# A Minibinder for a Putative Pre-16S rRNA Nuclease

The target is a putative pre-16S rRNA nuclease from Candidatus Daviesbacteria, possibly one domain of it. The binder is a minibinder of 93 residues.

Target sequence: MKYLGVDFGLKKIGLAISEGSFATPFEVLHIKNKKDALQKILQVVEKEEINEIIMGLPDSGIRFKILKFANKLRLIASVKIVEETLTSHNAKRQMIETGLGKKKRTEEDAYSAALILQDYLDNL

Starting design: NEPIFKLFFSYMSAEELENIAEVIEVKLSRSKKKSKEDIQQLIIQVLQRYRPAFGGPEEEIDEENFDIDYFIEELENAGVDPRLIKRLKKLIQ

Predicted starting complex, target first:
């Protein structure tokens, strides 16, 4: 069972992948628009033979946009929405607040996706 | 009596039809499809993944009774973005 963890953003999308019990950061997609995001995710799903997409749902202002995008993704793969826990939200915020270097910040979204996916896998 | 695919459209909102059309466009753009049958299969695949909020038919769409032109008409009648419909028609030809 191959999983794809998704940390959705309007400009960047973090991806993580798992083929078992361990999630690893996979890629950060830089997207131009929603159609571009759909194309790039479809390509990853097909190339990596993903069985299920695990999409994080933060308690934030883009929540509705995430749910609308998830409805499009359900037309190409199985999708589960997971609420981001306060602990994972705080860990993501602490990483940002500790002033990670610019290089580490550009990888941040893939790491965030891995935290989302790992939390899902740990609660199976 | 009525083909099952026509019943599917009765459960879909304009937004749902537009999402479906967008996904079909992306899939067709990536495919090296050559035949009308391949295009029809792809459209049916996407439609069969649709799950309406208030039920809908559980039966599979019959490929022999599926009509691509009727599907395009339903997109037009629902008021789906004409630019998307134009791009989709070009990919189907």
């Amino acid at each position: 069972m191959k999983y794809l963890g998704v940390d959705f953003g309007l400009k960047k999308i973090g991806l993580a992948i798992s083929e078992g019990s361990f999630a690893t950061p996979f890629e950060v997609l830089h997207i131009k628009n929603k159609k571009d995001a759909l194309q790039k995710i479809l390509q990853v799903v097909e190339k990596e033979e993903i069985n299920e997409i695990i999409m994080g749902l933060p308690d934030s202002g883009i929540r509705f946009k995430i749910l609308k995008f998830a409805n499009k993704l359900r037309l190409i793969a199985s999708v589960k929405i997971v609420e981001e826990t306060l602990t994972s939200h705080n860990a993501k915020r602490q990483m940002i607040e500790t002033g990670l270097g610019k290089k580490k910040r550009t990888e941040e979204d893939a790491y965030s996706a891995a935290l989302i996916l790992q939390d899902y896998l740990d609660n199976l | 009596n009525e083909p099952i695919f026509k019943l599917f459209f009765s459960y879909m909102s304009a937004e749902e039809l537009e999402n479906i059309a967008e996904v079909i466009e992306v899939k067709l753009s990536r495919s090296k499809k050559k035949s009308k049958e391949d295009i029809q299969q792809l459209i049916i695949q996407v439609l069969q993944r649709y799950r309406p909020a208030f039920g809908g038919p559980e039966e599979e769409i019959d490929e022999e009774n599926f009509d691509i032109d009727y599907f395009i008409e339903e997109l037009e009648n629902a008021g789906v973005d004409p630019r998307l419909i134009k791009r989709l028609k070009k990919l189907i030809q």

## The site

The binder sat on target helices that carry K35, L38, Q39, L42, Q43 and E46 on one stretch and K68, N71, K72, R74, L75 and I76 on another. This surface mixes lysines with a few greasy side chains. Binder helix 2 supplied most of the contacts, and helix 3 reached the region around L75. The structures and the binding changes described here are a computational model's predictions; none of them was observed in an experiment.

Each variant below was built on the working design, meaning the best one so far.

## Along helix 2

The first variant, E22K + K27F + R30Y, made three replacements on binder helix 2. It came out behind the working design in the prediction, so the starting design was kept. There, E22 formed a salt bridge with target K72, K27 rested against I76, and R30 lay over L42 and Q43 while pairing with E46. The model could not place the variant reliably, so its new contacts cannot be read. Charge is a likely reason: K22 would face a lysine, and Y30 cannot pair with E46.

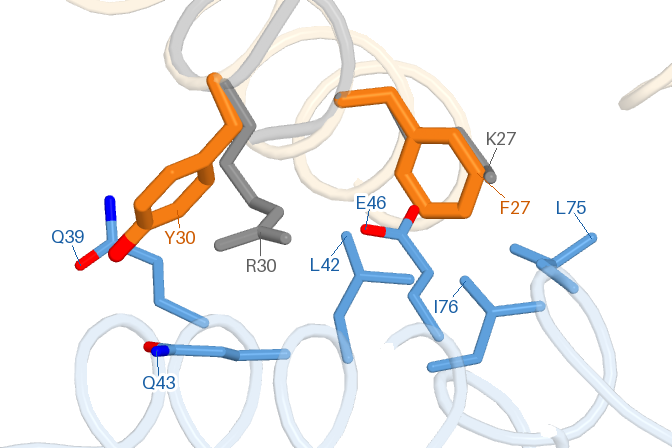
Close-up of R30Y and K27F, with the old side chains in gray, the new ones in orange and target residues, including L42, E46 and I76, in blue; the variant is laid onto the earlier design's pose. These views use one predicted model apiece and draw its polar contacts as dashes; the discussion ignores those that don't recur across predictions.

The next variant was E15V + E22V + Y50Q, with two replacements on helix 2 and one on helix 3. It fell far behind in silico and was set aside. E15 and E22 had formed salt bridges with target K68 and K72, while Y50 had only grazed L75. Valine has no charge, so both lysines probably lost their partners. Again the model gave no trustworthy placement, and the share due to Y50Q is unknown.

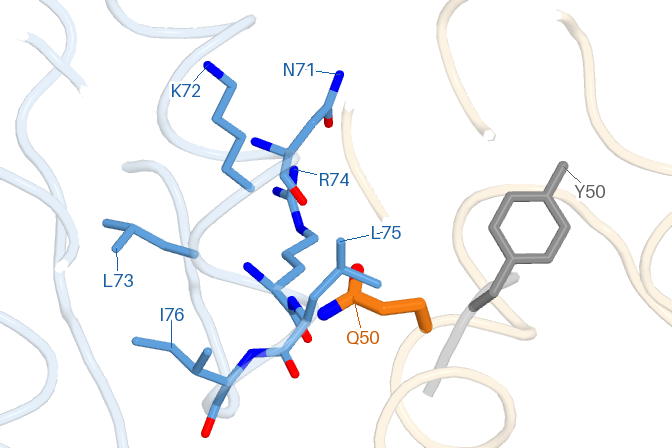
Close-up of Y50Q near target residues R74, L75 and I76, with the variant laid onto the earlier design's pose.

V23Y + V26W + Y50F put larger aromatic residues at two valine positions and removed a hydroxyl on helix 3. This variant also underperformed in silico by a wide margin, and the working design stood. V23 had packed against target L75, and V26 against K35, L38 and Q39. Tyrosine and tryptophan were probably too bulky for the space the valines had filled, although no dependable pose was available to confirm it.

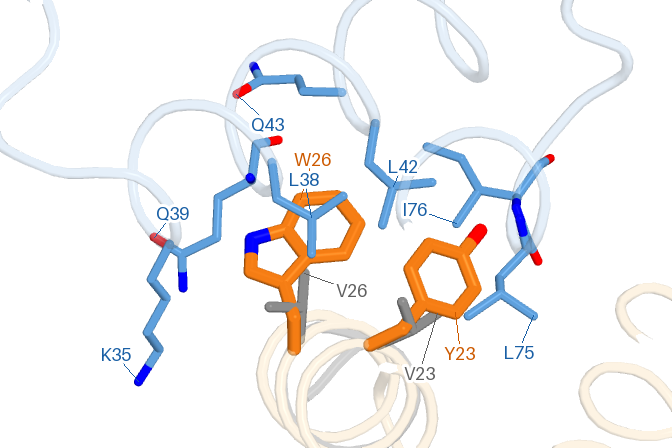
Close-up of V26W and V23Y near target residues L38, Q39 and L75, with the variant laid onto the earlier design's pose.

V26T + K27W + R30L stayed within helix 2. It came out behind in the prediction, and the working design was unchanged. Threonine is close to valine in size but more polar, and leucine cannot replace R30's salt bridge with target E46. Either change could have weakened the fit. The variant's pose was too uncertain to separate them, or to show what W27 did near I76.

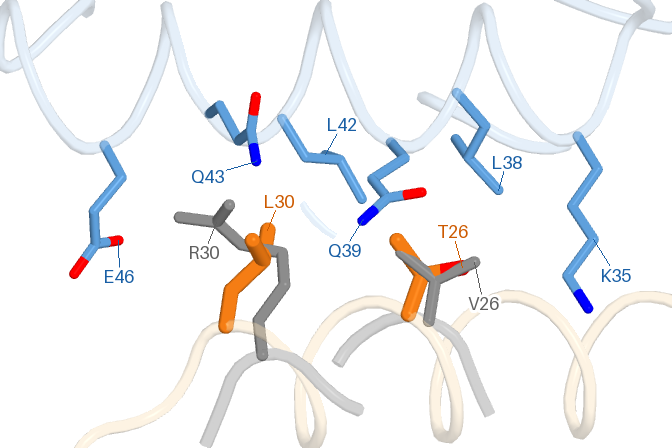
Close-up of R30L and V26T, with target residues including L38, L42 and E46.

## R49 and the lysine-facing edge

K32P + R49N + E60K combined two loop replacements with one on helix 3. The variant underperformed in silico and was not carried forward. K32 and E60 had no steady contact with the target. R49 had much more to lose: its side chain hydrogen-bonded to the backbone of target R74 and A77 and packed on L75, I76 and A77. Asparagine is shorter and probably could not cover that span. The pose was again unclear, so a contribution from the loops cannot be excluded.

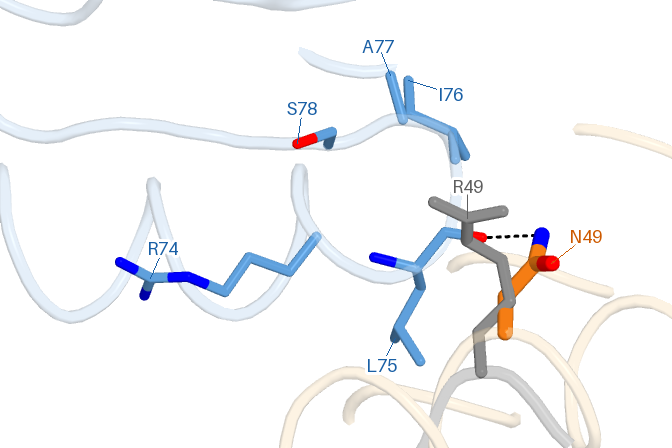
Close-up of R49N, with target residues including R74, L75, I76 and A77.

E15T + V26I + R49Y touched both binding helices. It dropped far behind in the prediction, leaving the working design in place. T15 has no charge to offer target K68, which may account for part of the loss, as may the removal of R49 and its hydrogen bonds. V26I was the mildest replacement, adding a single carbon, but its own effect is hidden by its companions. No contacts could be read with confidence.

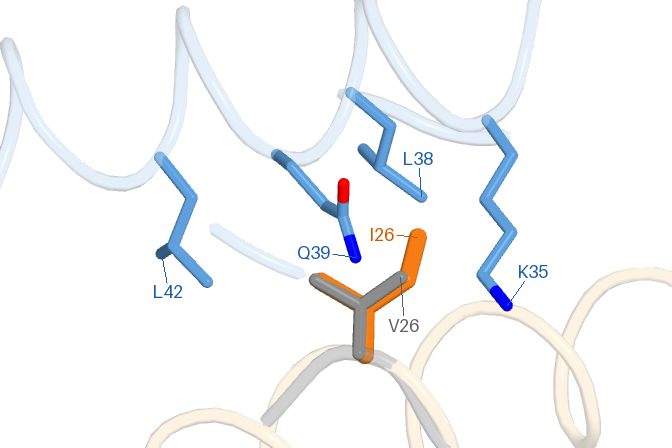
Close-up of V26I near target residues K35, L38, Q39 and L42, with the variant laid onto the earlier design's pose.

E22L + E25R + R87M altered charge at three positions, two on helix 2 and one on helix 5. The variant finished far behind in silico, and the working design was retained. E22 had paired with target K72 and E25 with K35, while R87 sat near K35 with the same charge. R25 would place a second positive charge by K35, a plausible cause of the loss. M87 removed a like charge, but any benefit was not visible in this combination, which had no reliable pose.

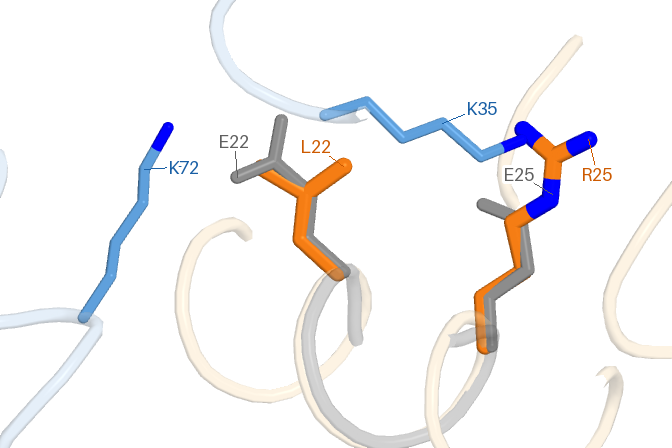
Close-up of E22L and E25R near target residues K35 and K72, with the variant laid onto the earlier design's pose.

## The end of helix 2 and beyond

S29L + K34P + E74Q changed the end of helix 2, the loop after it and helix 4. This variant came out ahead in the prediction and became the working design. None of the three original residues had held a steady contact. L29 now brushed target K35 and Q39, while P34 and Q74 stayed clear of the target. Elsewhere, binder N19 gained a hydrogen bond to K72. These modest shifts do not fully explain the gain, and no single replacement can be credited.

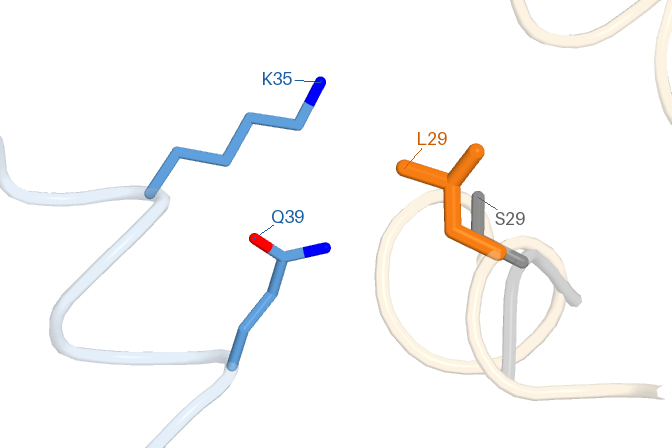
Close-up of S29L near target residues K35 and Q39.

F8L + R49N + R83K placed replacements on helices 1, 3 and 5. It came out behind the new working design in the prediction and was dropped. Positions 8 and 83 touched nothing on the target before or after. This time the pose was readable: N49 hydrogen-bonded to the backbone of target L75 and packed on L75 alone, whereas R49 had bonded to the backbone of R74 and A77 and also covered I76 and A77. The shorter side chain probably reached less of the surface.

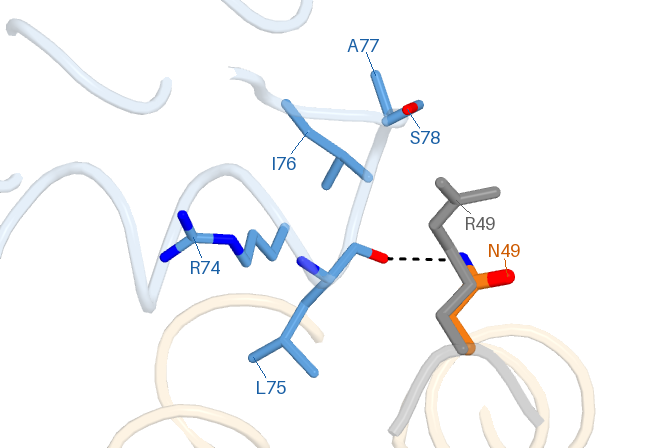
Close-up of R49N, with target residues including R74, L75, I76 and A77.

## V23, position 27 and the L42 patch

V23A + K27R made two replacements on helix 2. The variant underperformed in silico by a large margin, so the working design remained. V23 packed on target L75, and K27 was now modelled in a salt bridge with E46. Arginine keeps the positive charge, so a loss of charge is not the explanation. Alanine is smaller than valine and may have left L75 poorly covered. The two were not tested apart, and the pose was unreliable.

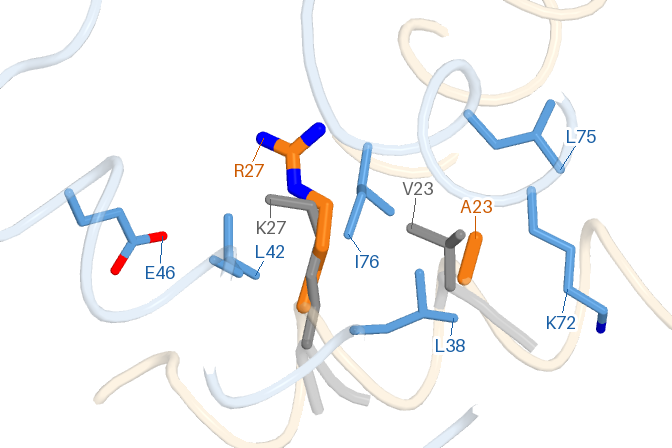
Close-up of K27R and V23A, with target residues including L42, E46 and L75.

V23T + K27F + R49E spanned helices 2 and 3. It too came out far behind in the prediction, with no change to the working design. Threonine brought polarity to the L75 contact, and phenylalanine could not pair with E46. E49 reversed arginine's charge on a shorter side chain, so it probably could not replace R49's hydrogen bonds to the target backbone. With no dependable pose, the three effects cannot be weighed separately.

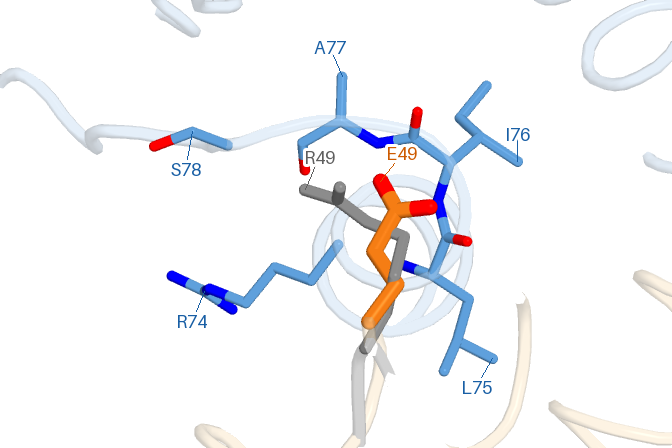
Close-up of R49E near target residues R74, L75, I76 and A77, with the variant laid onto the earlier design's pose.

K27Y + Y50F + Y70A changed helices 2, 3 and 4. The variant outperformed the working design in silico and replaced it. Y27 gave up the salt bridge with target E46 and packed on L42 instead. F50 still only skimmed L75, and A70 was away from the target. R49 now hydrogen-bonded to the backbone of L75 rather than R74 and A77, and no longer packed on A77. An aromatic ring plausibly suits greasy L42, but F27 had appeared in variants that fell behind, so the ring alone is not shown to be enough.

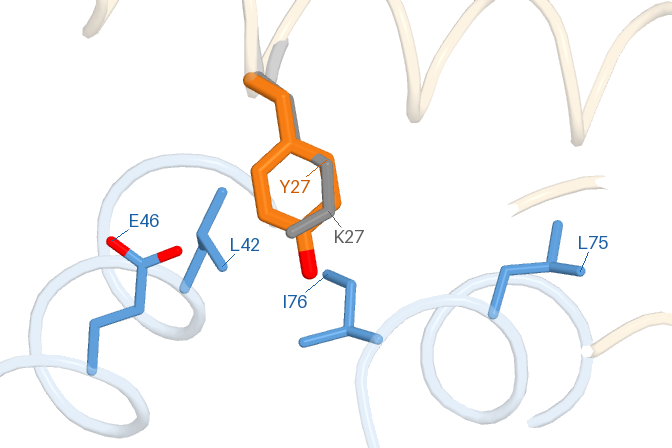
Close-up of K27Y, with target residues L42, E46, L75 and I76.

## Helix 3 around L75

F54Y + N65A changed helix 3 and a loop. The prediction put it level with the working design, which was kept. Neither position held a steady contact with the target before or after, which fits the flat result.

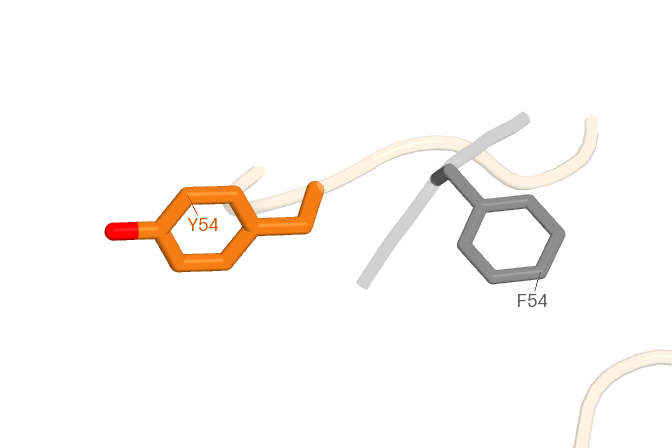
Close-up of F54Y, with the old binder laid onto the new pose and no target residue close enough to be drawn.

Q45K + P52K introduced two lysines on helix 3. The variant came out far ahead in the prediction and became the working design. Neither lysine touched the target, yet their neighbors moved: R49 added a hydrogen bond to the backbone of target I76, F50 packed firmly on L75, and A53 packed on R74, while V46 let go of L75. The closer fit of helix 3 may account for the gain, but the contacts do not show how the lysines produced it.

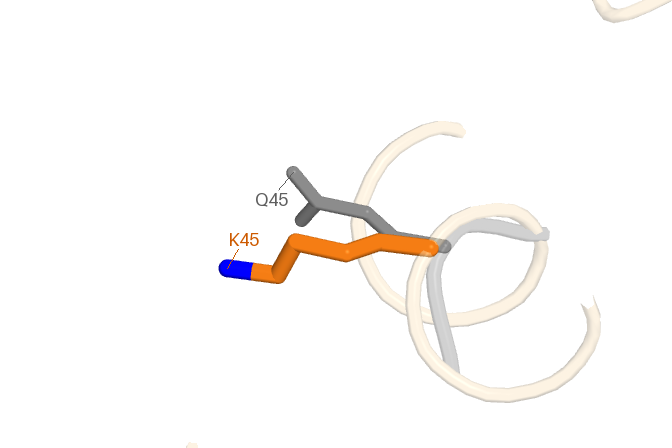
Close-up of Q45K, with no target residue close enough to be drawn.

R49N + E64K + I92V brought asparagine to position 49 with two replacements away from the target. It came out behind in silico, and the working design held. N49 kept the hydrogen bond to the backbone of target L75 but lost the one to I76, along with the packing there. Its shorter side chain is a reasonable explanation. N19 also lost its hydrogen bond to K72 and R30 its packing on Q43, while E22 packed on K72 and V46 returned to L75.

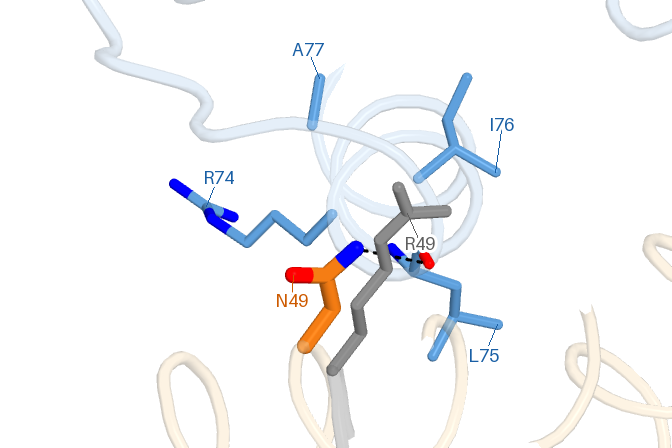
Close-up of R49N near target residues R74, L75, I76 and A77.

## Both helices at once

E15M + L29F + F50I replaced residues on helices 2 and 3. The variant fell far behind in the prediction and was not adopted. E15 had paired with target K68, L29 had only brushed K35 and Q39, and F50 had packed on L75. Methionine has no charge for K68, a likely part of the loss. The effects of F29 and I50 stay unresolved without a reliable pose.

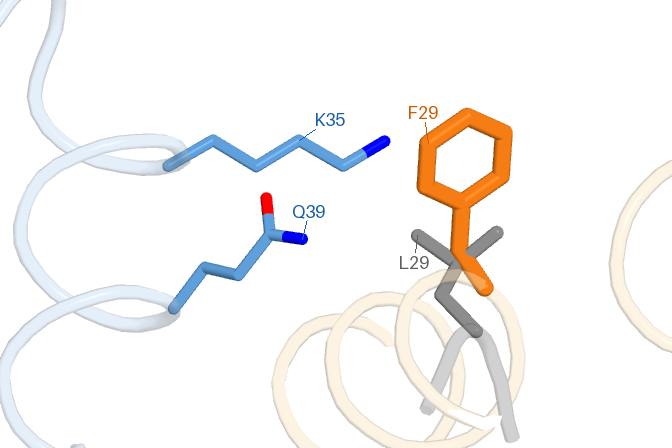
Close-up of L29F near target residues K35 and Q39.

E25I + Y27F + R30W returned to helix 2. It underperformed in silico by a wide margin, leaving the working design as it was. E25 had paired with target K35, and R30 with E46 while covering L42 and Q43. I25 and W30 are both uncharged, so two salt bridges were probably lost. F27 kept the ring that packed on L42 but not its hydroxyl; its own effect cannot be judged here, as the pose was uncertain.

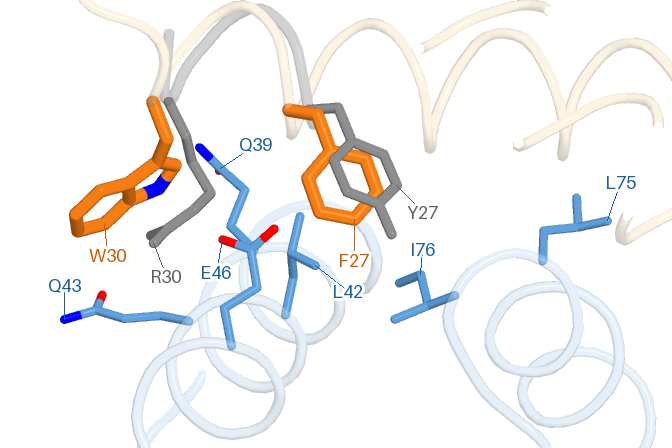
Close-up of Y27F and R30W, with target residues including L42, Q43 and E46; the variant is laid onto the earlier design's pose.

## The complete interface

The best design overall was the one that added Q45K + P52K. Relative to the start it carries K27Y, S29L, K34P, Q45K, Y50F, P52K, Y70A and E74Q. It was predicted to bind far better than the starting design, in a confidently modelled pose.

Final design: NEPIFKLFFSYMSAEELENIAEVIEVYLLRSKKPSKEDIQQLIIKVLQRFRKAFGGPEEEIDEENFDIDAFIEQLENAGVDPRLIKRLKKLIQ

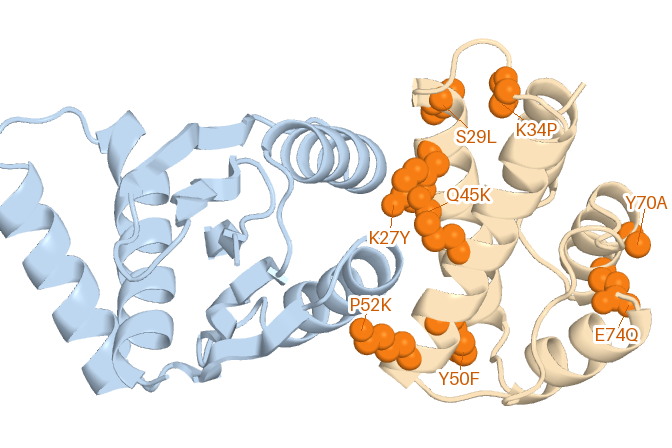
The whole final complex, with the target in pale blue, the binder in pale orange and the side chains that differ from the start as orange spheres.

## What this target wants from a binder

The predictions favor an acidic row on helix 2, with E15, E22 and E25 facing target K68, K72 and K35. Every variant that replaced one of these came out behind, whether with a neutral or a positive residue, though always alongside other changes. Between them, V23 and V26 favor compact, greasy side chains against L75 and the L38, Q39 and L42 surface. Smaller, more polar and bulkier choices all appeared in variants that lost ground.

At position 30, arginine combines a salt bridge to E46 with cover for L42 and Q43, and no uncharged substitute kept pace. Position 27 accepted tyrosine against L42, but the evidence comes from combined replacements.

On helix 3, R49 needs both length and hydrogen-bonding ability to hold the backbone near L75 and I76. Asparagine came out behind in three different combinations, and tyrosine and glutamate fared no better. F50 suits L75 in the final design, yet phenylalanine there appeared in both losing and winning variants, so its own value is unproven.

The predictions therefore advise against positive charge facing the lysines, uncharged residues in place of the salt-bridging ones, and a short side chain at position 49. R87, a like charge near K35, remains an open question. Replacements away from the target can matter too: the largest predicted gain came with two lysines that never touched it.